# Fitting a nanobody to an XRE family regulator

The binder covers a patch of helices and loops, including the chain's C-terminal stretch, on a DNA-binding XRE family transcriptional regulator from Thermosporothrix.

Target sequence: MTSFREHPVYNRIEAVRKEKGISREELAQALDLRYSELGFIETQKVTPGLALALRISAYLGVPVESLFSLTPYQSEWLV

Starting nanobody: QVQLVESGGGSVQAGGSLRLSCAASGYTLSNLDLGWFRQAPGKEREGVAALFTRDGVAYYADSVKGRFTVSLDNAKNTVYLQMNSLKPEDTALYYCAAAERGSKGNRGLLGPKYWGQGTQVTVSA

Every structure and binding effect here is computed rather than measured. Numbering runs sequentially along each chain, not by an antibody scheme. Each step swaps binder residues in the reference, the best design so far, and the swaps are discarded unless the variant replaces it.

## 1. D33E+A50L

D33 in CDR1 and A50 in CDR2 both rest against target W77. Does D33E+A50L outperform the reference?

No, it is predicted to underperform, and its placement is uncertain. The larger side chains may fit poorly around the tryptophan, but neither can be blamed alone.

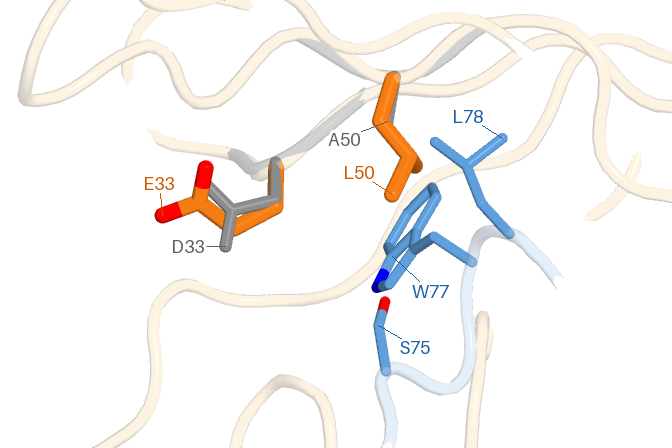
D33E+A50L overlaid on the reference pose near target S75, W77 and L78, with old side chains gray, new ones orange and target residues blue. Each close-up shows one of several predicted models, with close polar atoms joined by dashes; the discussion ignores those that don't recur across predictions.

## 2. F52K

F52 in CDR2 also lies against target W77. Does F52K push affinity up or down?

Down, by prediction. No reliable binding arrangement emerges; a flexible, charged lysine is probably a poorer neighbour for the indole than an aromatic ring.

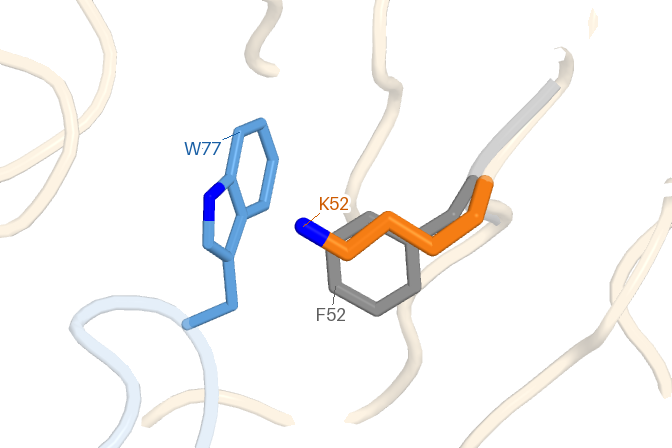
F52K overlaid on the reference pose beside target W77.

## 3. A97L

A97, at the base of CDR3, only grazes target W77. Would A97L lose grip on the target?

Yes, its modelled grip loosens, and its position is unclear. There may be too little room here for leucine.

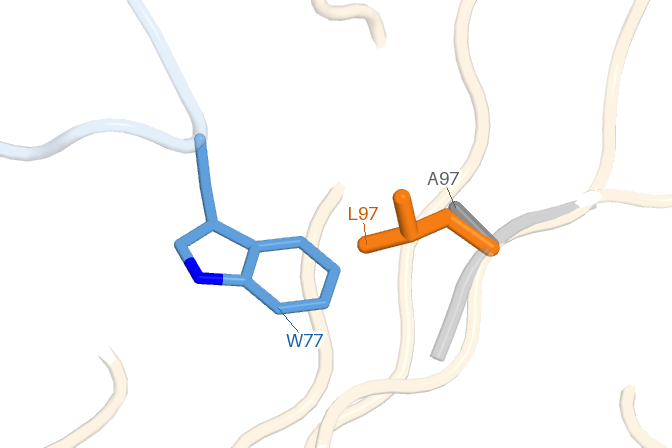
A97L overlaid on the reference pose beside target W77.

## 4. N106Y+P112D

In CDR3, N106 hydrogen-bonds to target E14, Q44 and the E42 backbone, while P112 leans on target W77. Does N106Y+P112D affect binding at all?

Yes, predicted binding weakens, with no dependable contacts to inspect. Tyrosine could disrupt the polar network, or aspartate could put an unwelcome charge beside the indole.

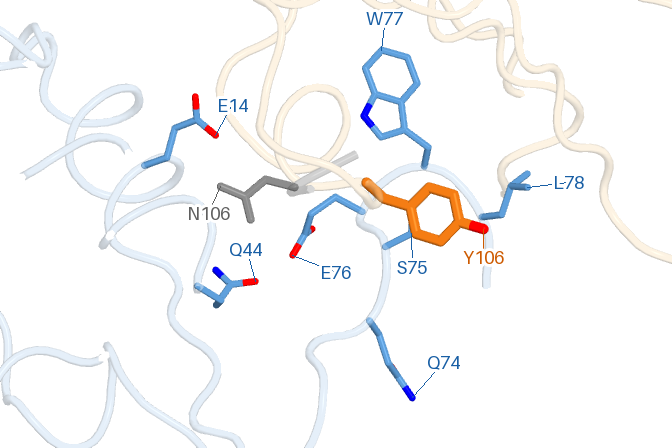
N106Y overlaid on the reference pose, with target residues including E14, Q44 and W77.

## 5. S103F

S103 in CDR3 hydrogen-bonds to target E14 and R24, and its backbone also bonds to that glutamate. Would S103F improve the design?

No, it is a predicted setback, without a settled pose. Phenylalanine removes the bonding hydroxyl and adds bulk, both likely costs among charged neighbours.

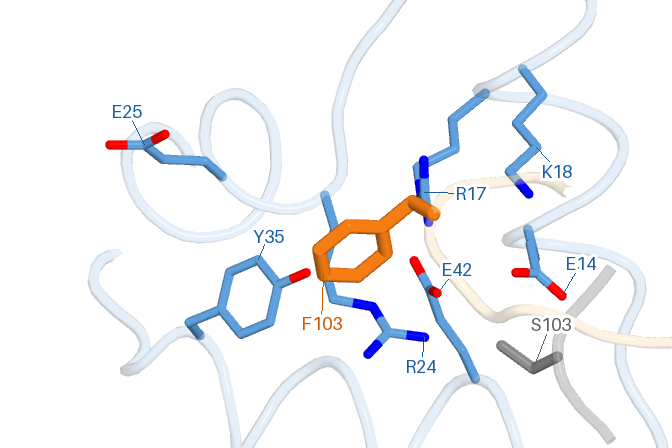
S103F overlaid on the reference pose, with target residues including E14 and R24.

## 6. L109R

L109 in CDR3 sits against target Y73. What does L109R do to complex formation?

Complex formation is predicted to be disfavoured. The variant cannot be placed reliably, but arginine plausibly spoils a hydrophobic contact with the tyrosine ring.

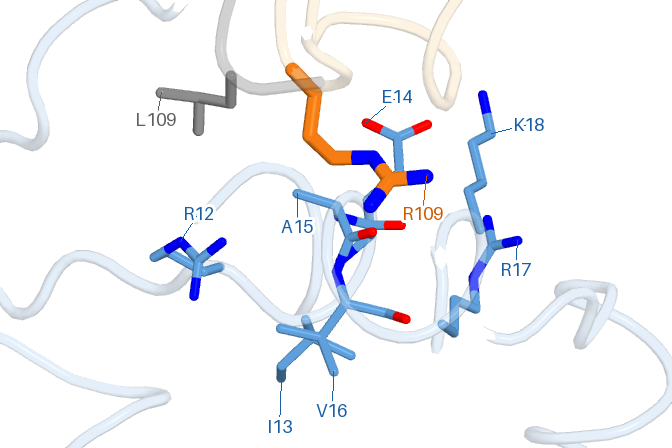
L109R overlaid on the reference pose near target R12 through K18.

## 7. G35L

G35 in CDR1 makes only marginal contact with target W77. Does G35L beat the reference?

No, it is expected to bind less well, and its pose is unresolved. Glycine may leave space that the tryptophan or neighbouring binder residues need.

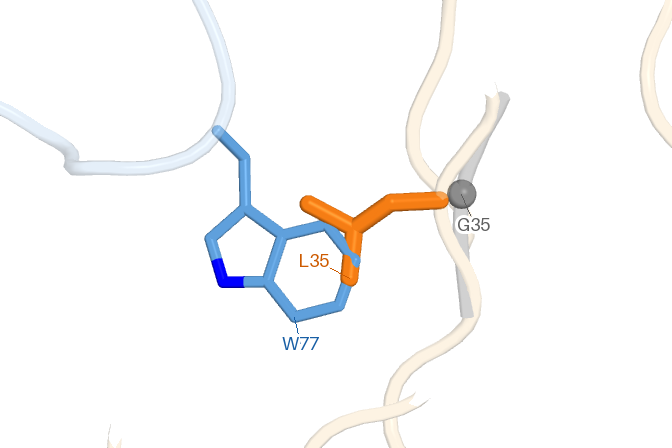
G35L overlaid on the reference pose beside target W77.

## 8. P112V

The ring of P112 meets target W77. Which way does P112V move affinity?

Predicted affinity falls, and no trustworthy pose results. Valine is also nonpolar, so proline's shape or its restraint on the backbone probably matters.

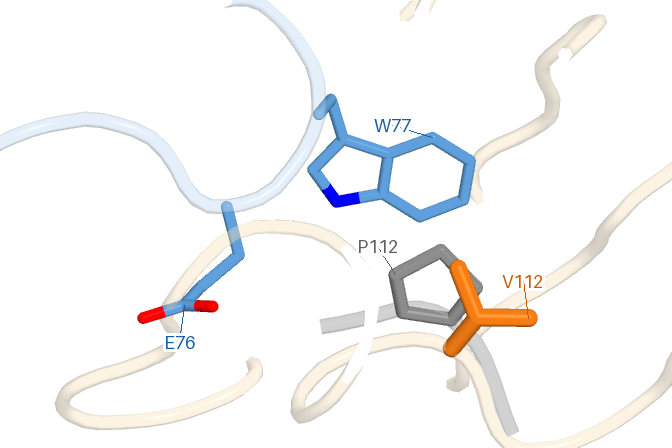
P112V overlaid on the reference pose near target E76 and W77.

## 9. E100D+N106Y

E100 in CDR3 brushes target K18, while N106 bonds to target E14, Q44 and the E42 backbone. Would E100D+N106Y loosen the binder's hold?

Yes, its computed hold loosens, leaving the contacts uncertain. N106Y is shared with step 4, which makes it a suspect, although neither step isolates it.

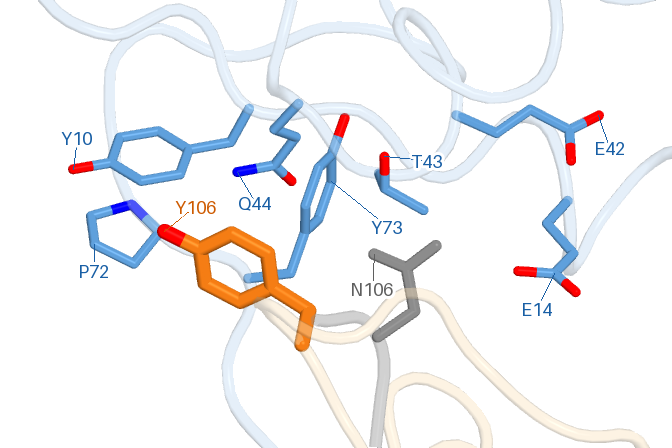
N106Y with target residues including E14, E42 and Q44.

## 10. A50H+A99G

A50 in CDR2 and A99 in CDR3 each set a methyl group against target W77. Does A50H+A99G make any difference?

Yes, it strengthens predicted binding, and both swaps enter the reference. H50 lies against target W77, which G99 only skims. Binder F52 loses its contact with target W77, and binder Y59 its contact with target L78. The tryptophan may settle differently with a ring added at one position and a methyl removed at another, but the credit belongs to the pair.

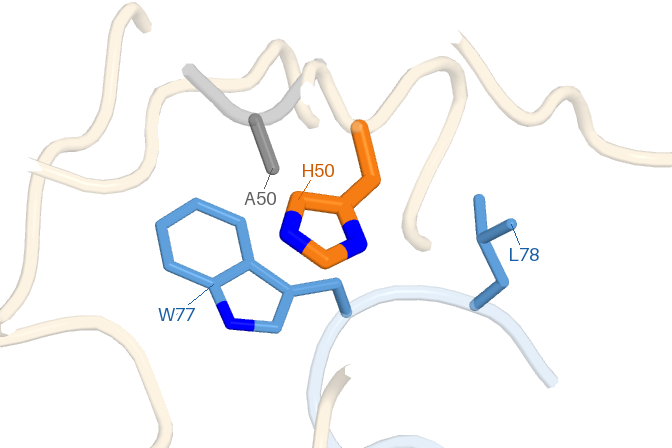
A50H beside target W77 and L78.

## 11. G102V

G102 in CDR3 has no consistent contact with the target. Would G102V be an improvement?

Yes, a predicted improvement, and it is carried forward. V102 rests on target E14. Binder N106 gives up its hydrogen bond to that glutamate, but now bonds to the backbone of target N11 and A15 and touches target R12. Valine probably adds contact surface while steadying the loop.

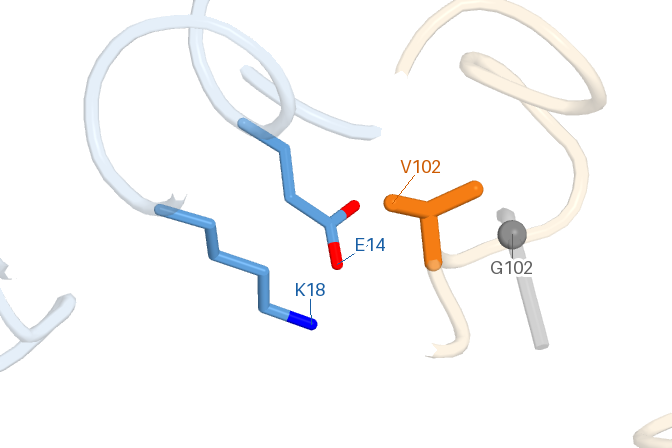
G102V beside target E14 and K18.

## 12. D33S

D33 still flanks target W77. How does D33S affect complex formation?

It is predicted to be strongly disfavoured. S33 keeps the tryptophan contact, but binder V102 parts from target E14, and binder L110 from target A15. Aspartate may therefore help position CDR3, though the contacts do not show how.

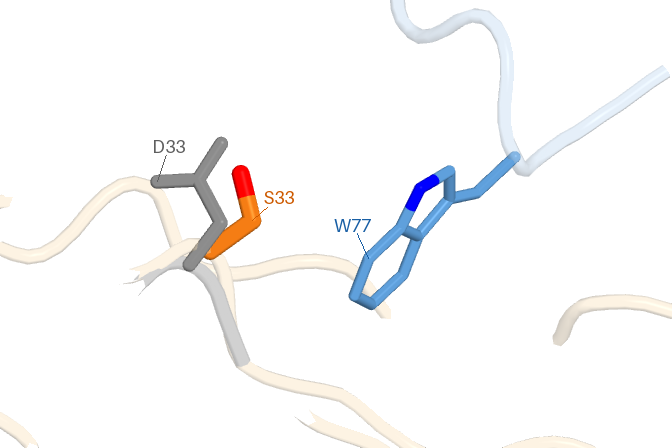
D33S beside target W77, with the old binder overlaid on the new pose.

## 13. S103T

S103 now hydrogen-bonds to target E14 through both backbone and side chain. Does S103T outperform the reference?

No, it underperforms in the prediction. T103 keeps both kinds of bond and adds packing against target E14 and T43, so the contacts do not explain the loss. The extra methyl might strain the loop.

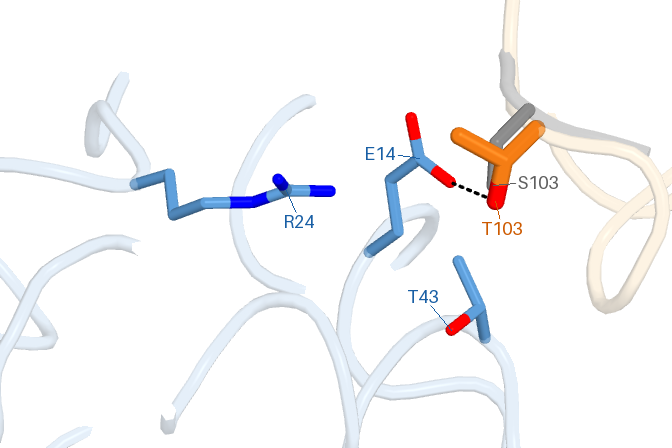
S103T beside target E14, R24 and T43.

## 14. L109G

L109 now nestles against target R12 and Y73. Does L109G raise or lower affinity?

It lowers predicted affinity sharply, and no pose is convincing. Together with L109R, this suggests a need for nonpolar bulk here.

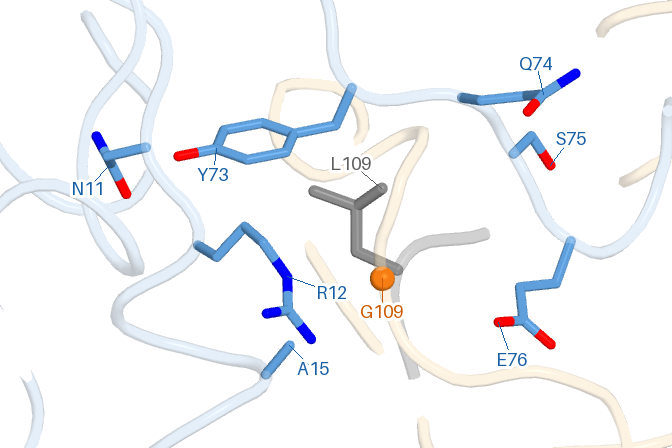
L109G with target residues including R12 and Y73.

## 15. A97G

A97 remains in glancing contact with target W77. Would A97G lose grip?

Yes, its modelled grip loosens greatly, and its placement is doubtful. So faint a contact hardly explains this. Since leucine also fares poorly, alanine may be the size that supports the base of CDR3.

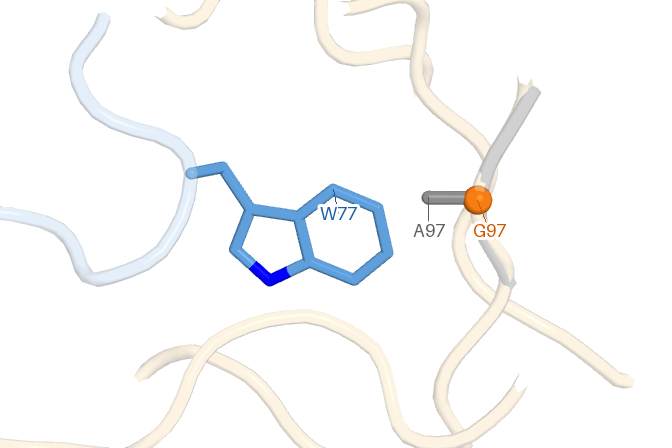
A97G overlaid on the reference pose beside target W77.

## 16. R101E

R101 in CDR3 hydrogen-bonds through its backbone to target K18. Does R101E do anything to binding?

Not really: it is predicted to be about neutral, and the reference keeps arginine. E101 makes the same backbone bond, which likely explains why reversing the charge matters so little.

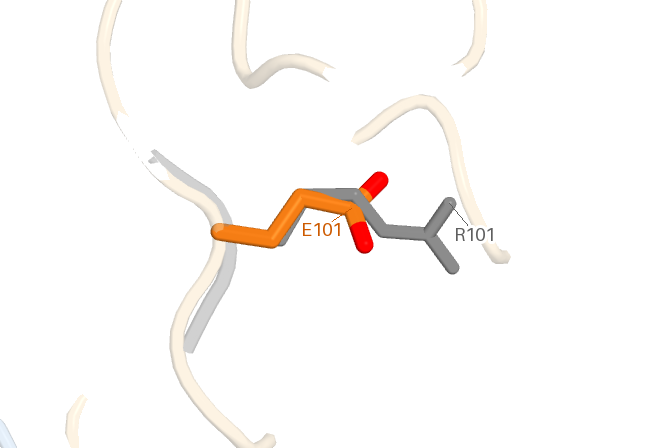
R101E, with no target residue close enough to draw.

## 17. P112F

P112 continues to border target W77. Would P112F give a better binder?

No, it is a large predicted setback, with no clear docking arrangement. An aromatic ring apparently cannot replace proline's compact, rigid shape.

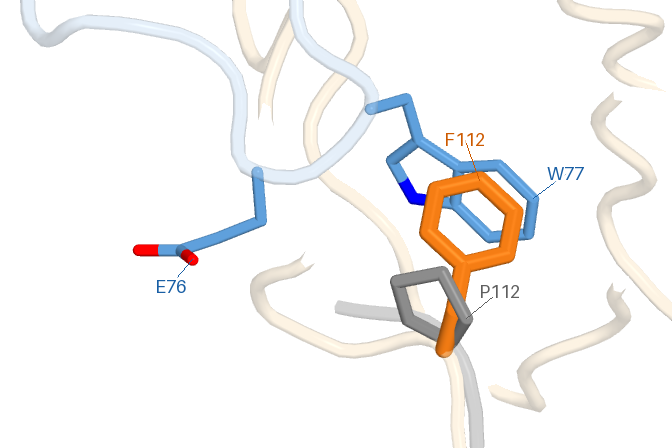
P112F overlaid on the reference pose near target E76 and W77.

## 18. H50A+G99R

H50 presses against target W77, while G99 scarcely reaches it. What follows for complex formation with H50A+G99R?

It is predicted to be heavily disfavoured, and the geometry is uncertain. Losing the histidine ring, crowding the site with arginine, or both could be responsible.

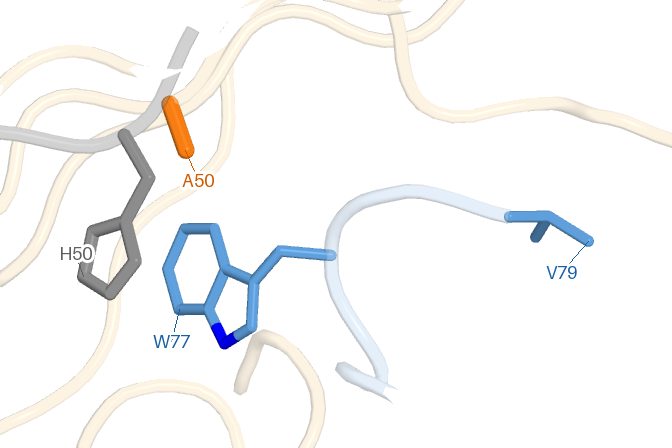
H50A beside target W77 and V79.

## 19. G105A

G105 in CDR3 makes a backbone hydrogen bond to target Q44. Does G105A outperform the reference?

Yes, by a wide predicted margin, and it becomes the reference. In place of that bond, A105 fits against target T43 and Q44. Its methyl probably fills a small gap and may also limit the loop's flexibility.

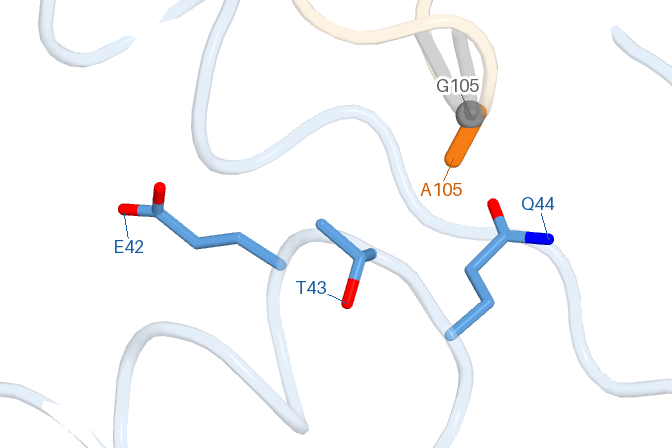
G105A beside target E42, T43 and Q44.

## What this target wants

The best design carries A50H+A99G+G102V+G105A. It is predicted to bind far better than the starting nanobody, with a confidently modelled interface.

Final sequence: QVQLVESGGGSVQAGGSLRLSCAASGYTLSNLDLGWFRQAPGKEREGVAHLFTRDGVAYYADSVKGRFTVSLDNAKNTVYLQMNSLKPEDTALYYCAAGERVSKANRGLLGPKYWGQGTQVTVSA

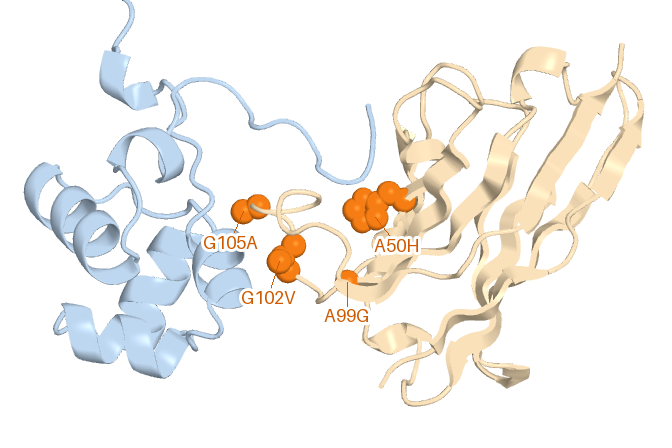
The final complex, with the target pale blue, the binder pale orange and side chains that differ from the start as orange spheres.

The predictions favour a close fit around target W77, supplied by binder D33, F37, H50 and P112. H50 also reaches target L78, and its benefit is seen only together with G99. Nearby, they favour glycine at binder position 35 and alanine at 97.

CDR3 carries the rest. Its nonpolar side chains cover the target's polar surface: V102 meets target E14, A105 meets target T43 and Q44, L109 meets target R12 and Y73, and L110 meets target A15, K18 and E19. Small polar side chains supply hydrogen bonds, from S103 to target E14 and from N106 to the backbone of target N11 and A15. The backbones of binder R101, G108 and L110 bond to target K18, E76 and W77 respectively, and position 101 tolerates either charge tried.

In the binder, the predictions argue against replacing P112 or L109, enlarging S103 or G35, resizing A97, or introducing serine at 33 or lysine at 52. Tyrosine at 106 is suspect, though tested only in pairs. They favour preserving the fit around the target's tryptophan while giving positions 102 and 105 modest nonpolar side chains.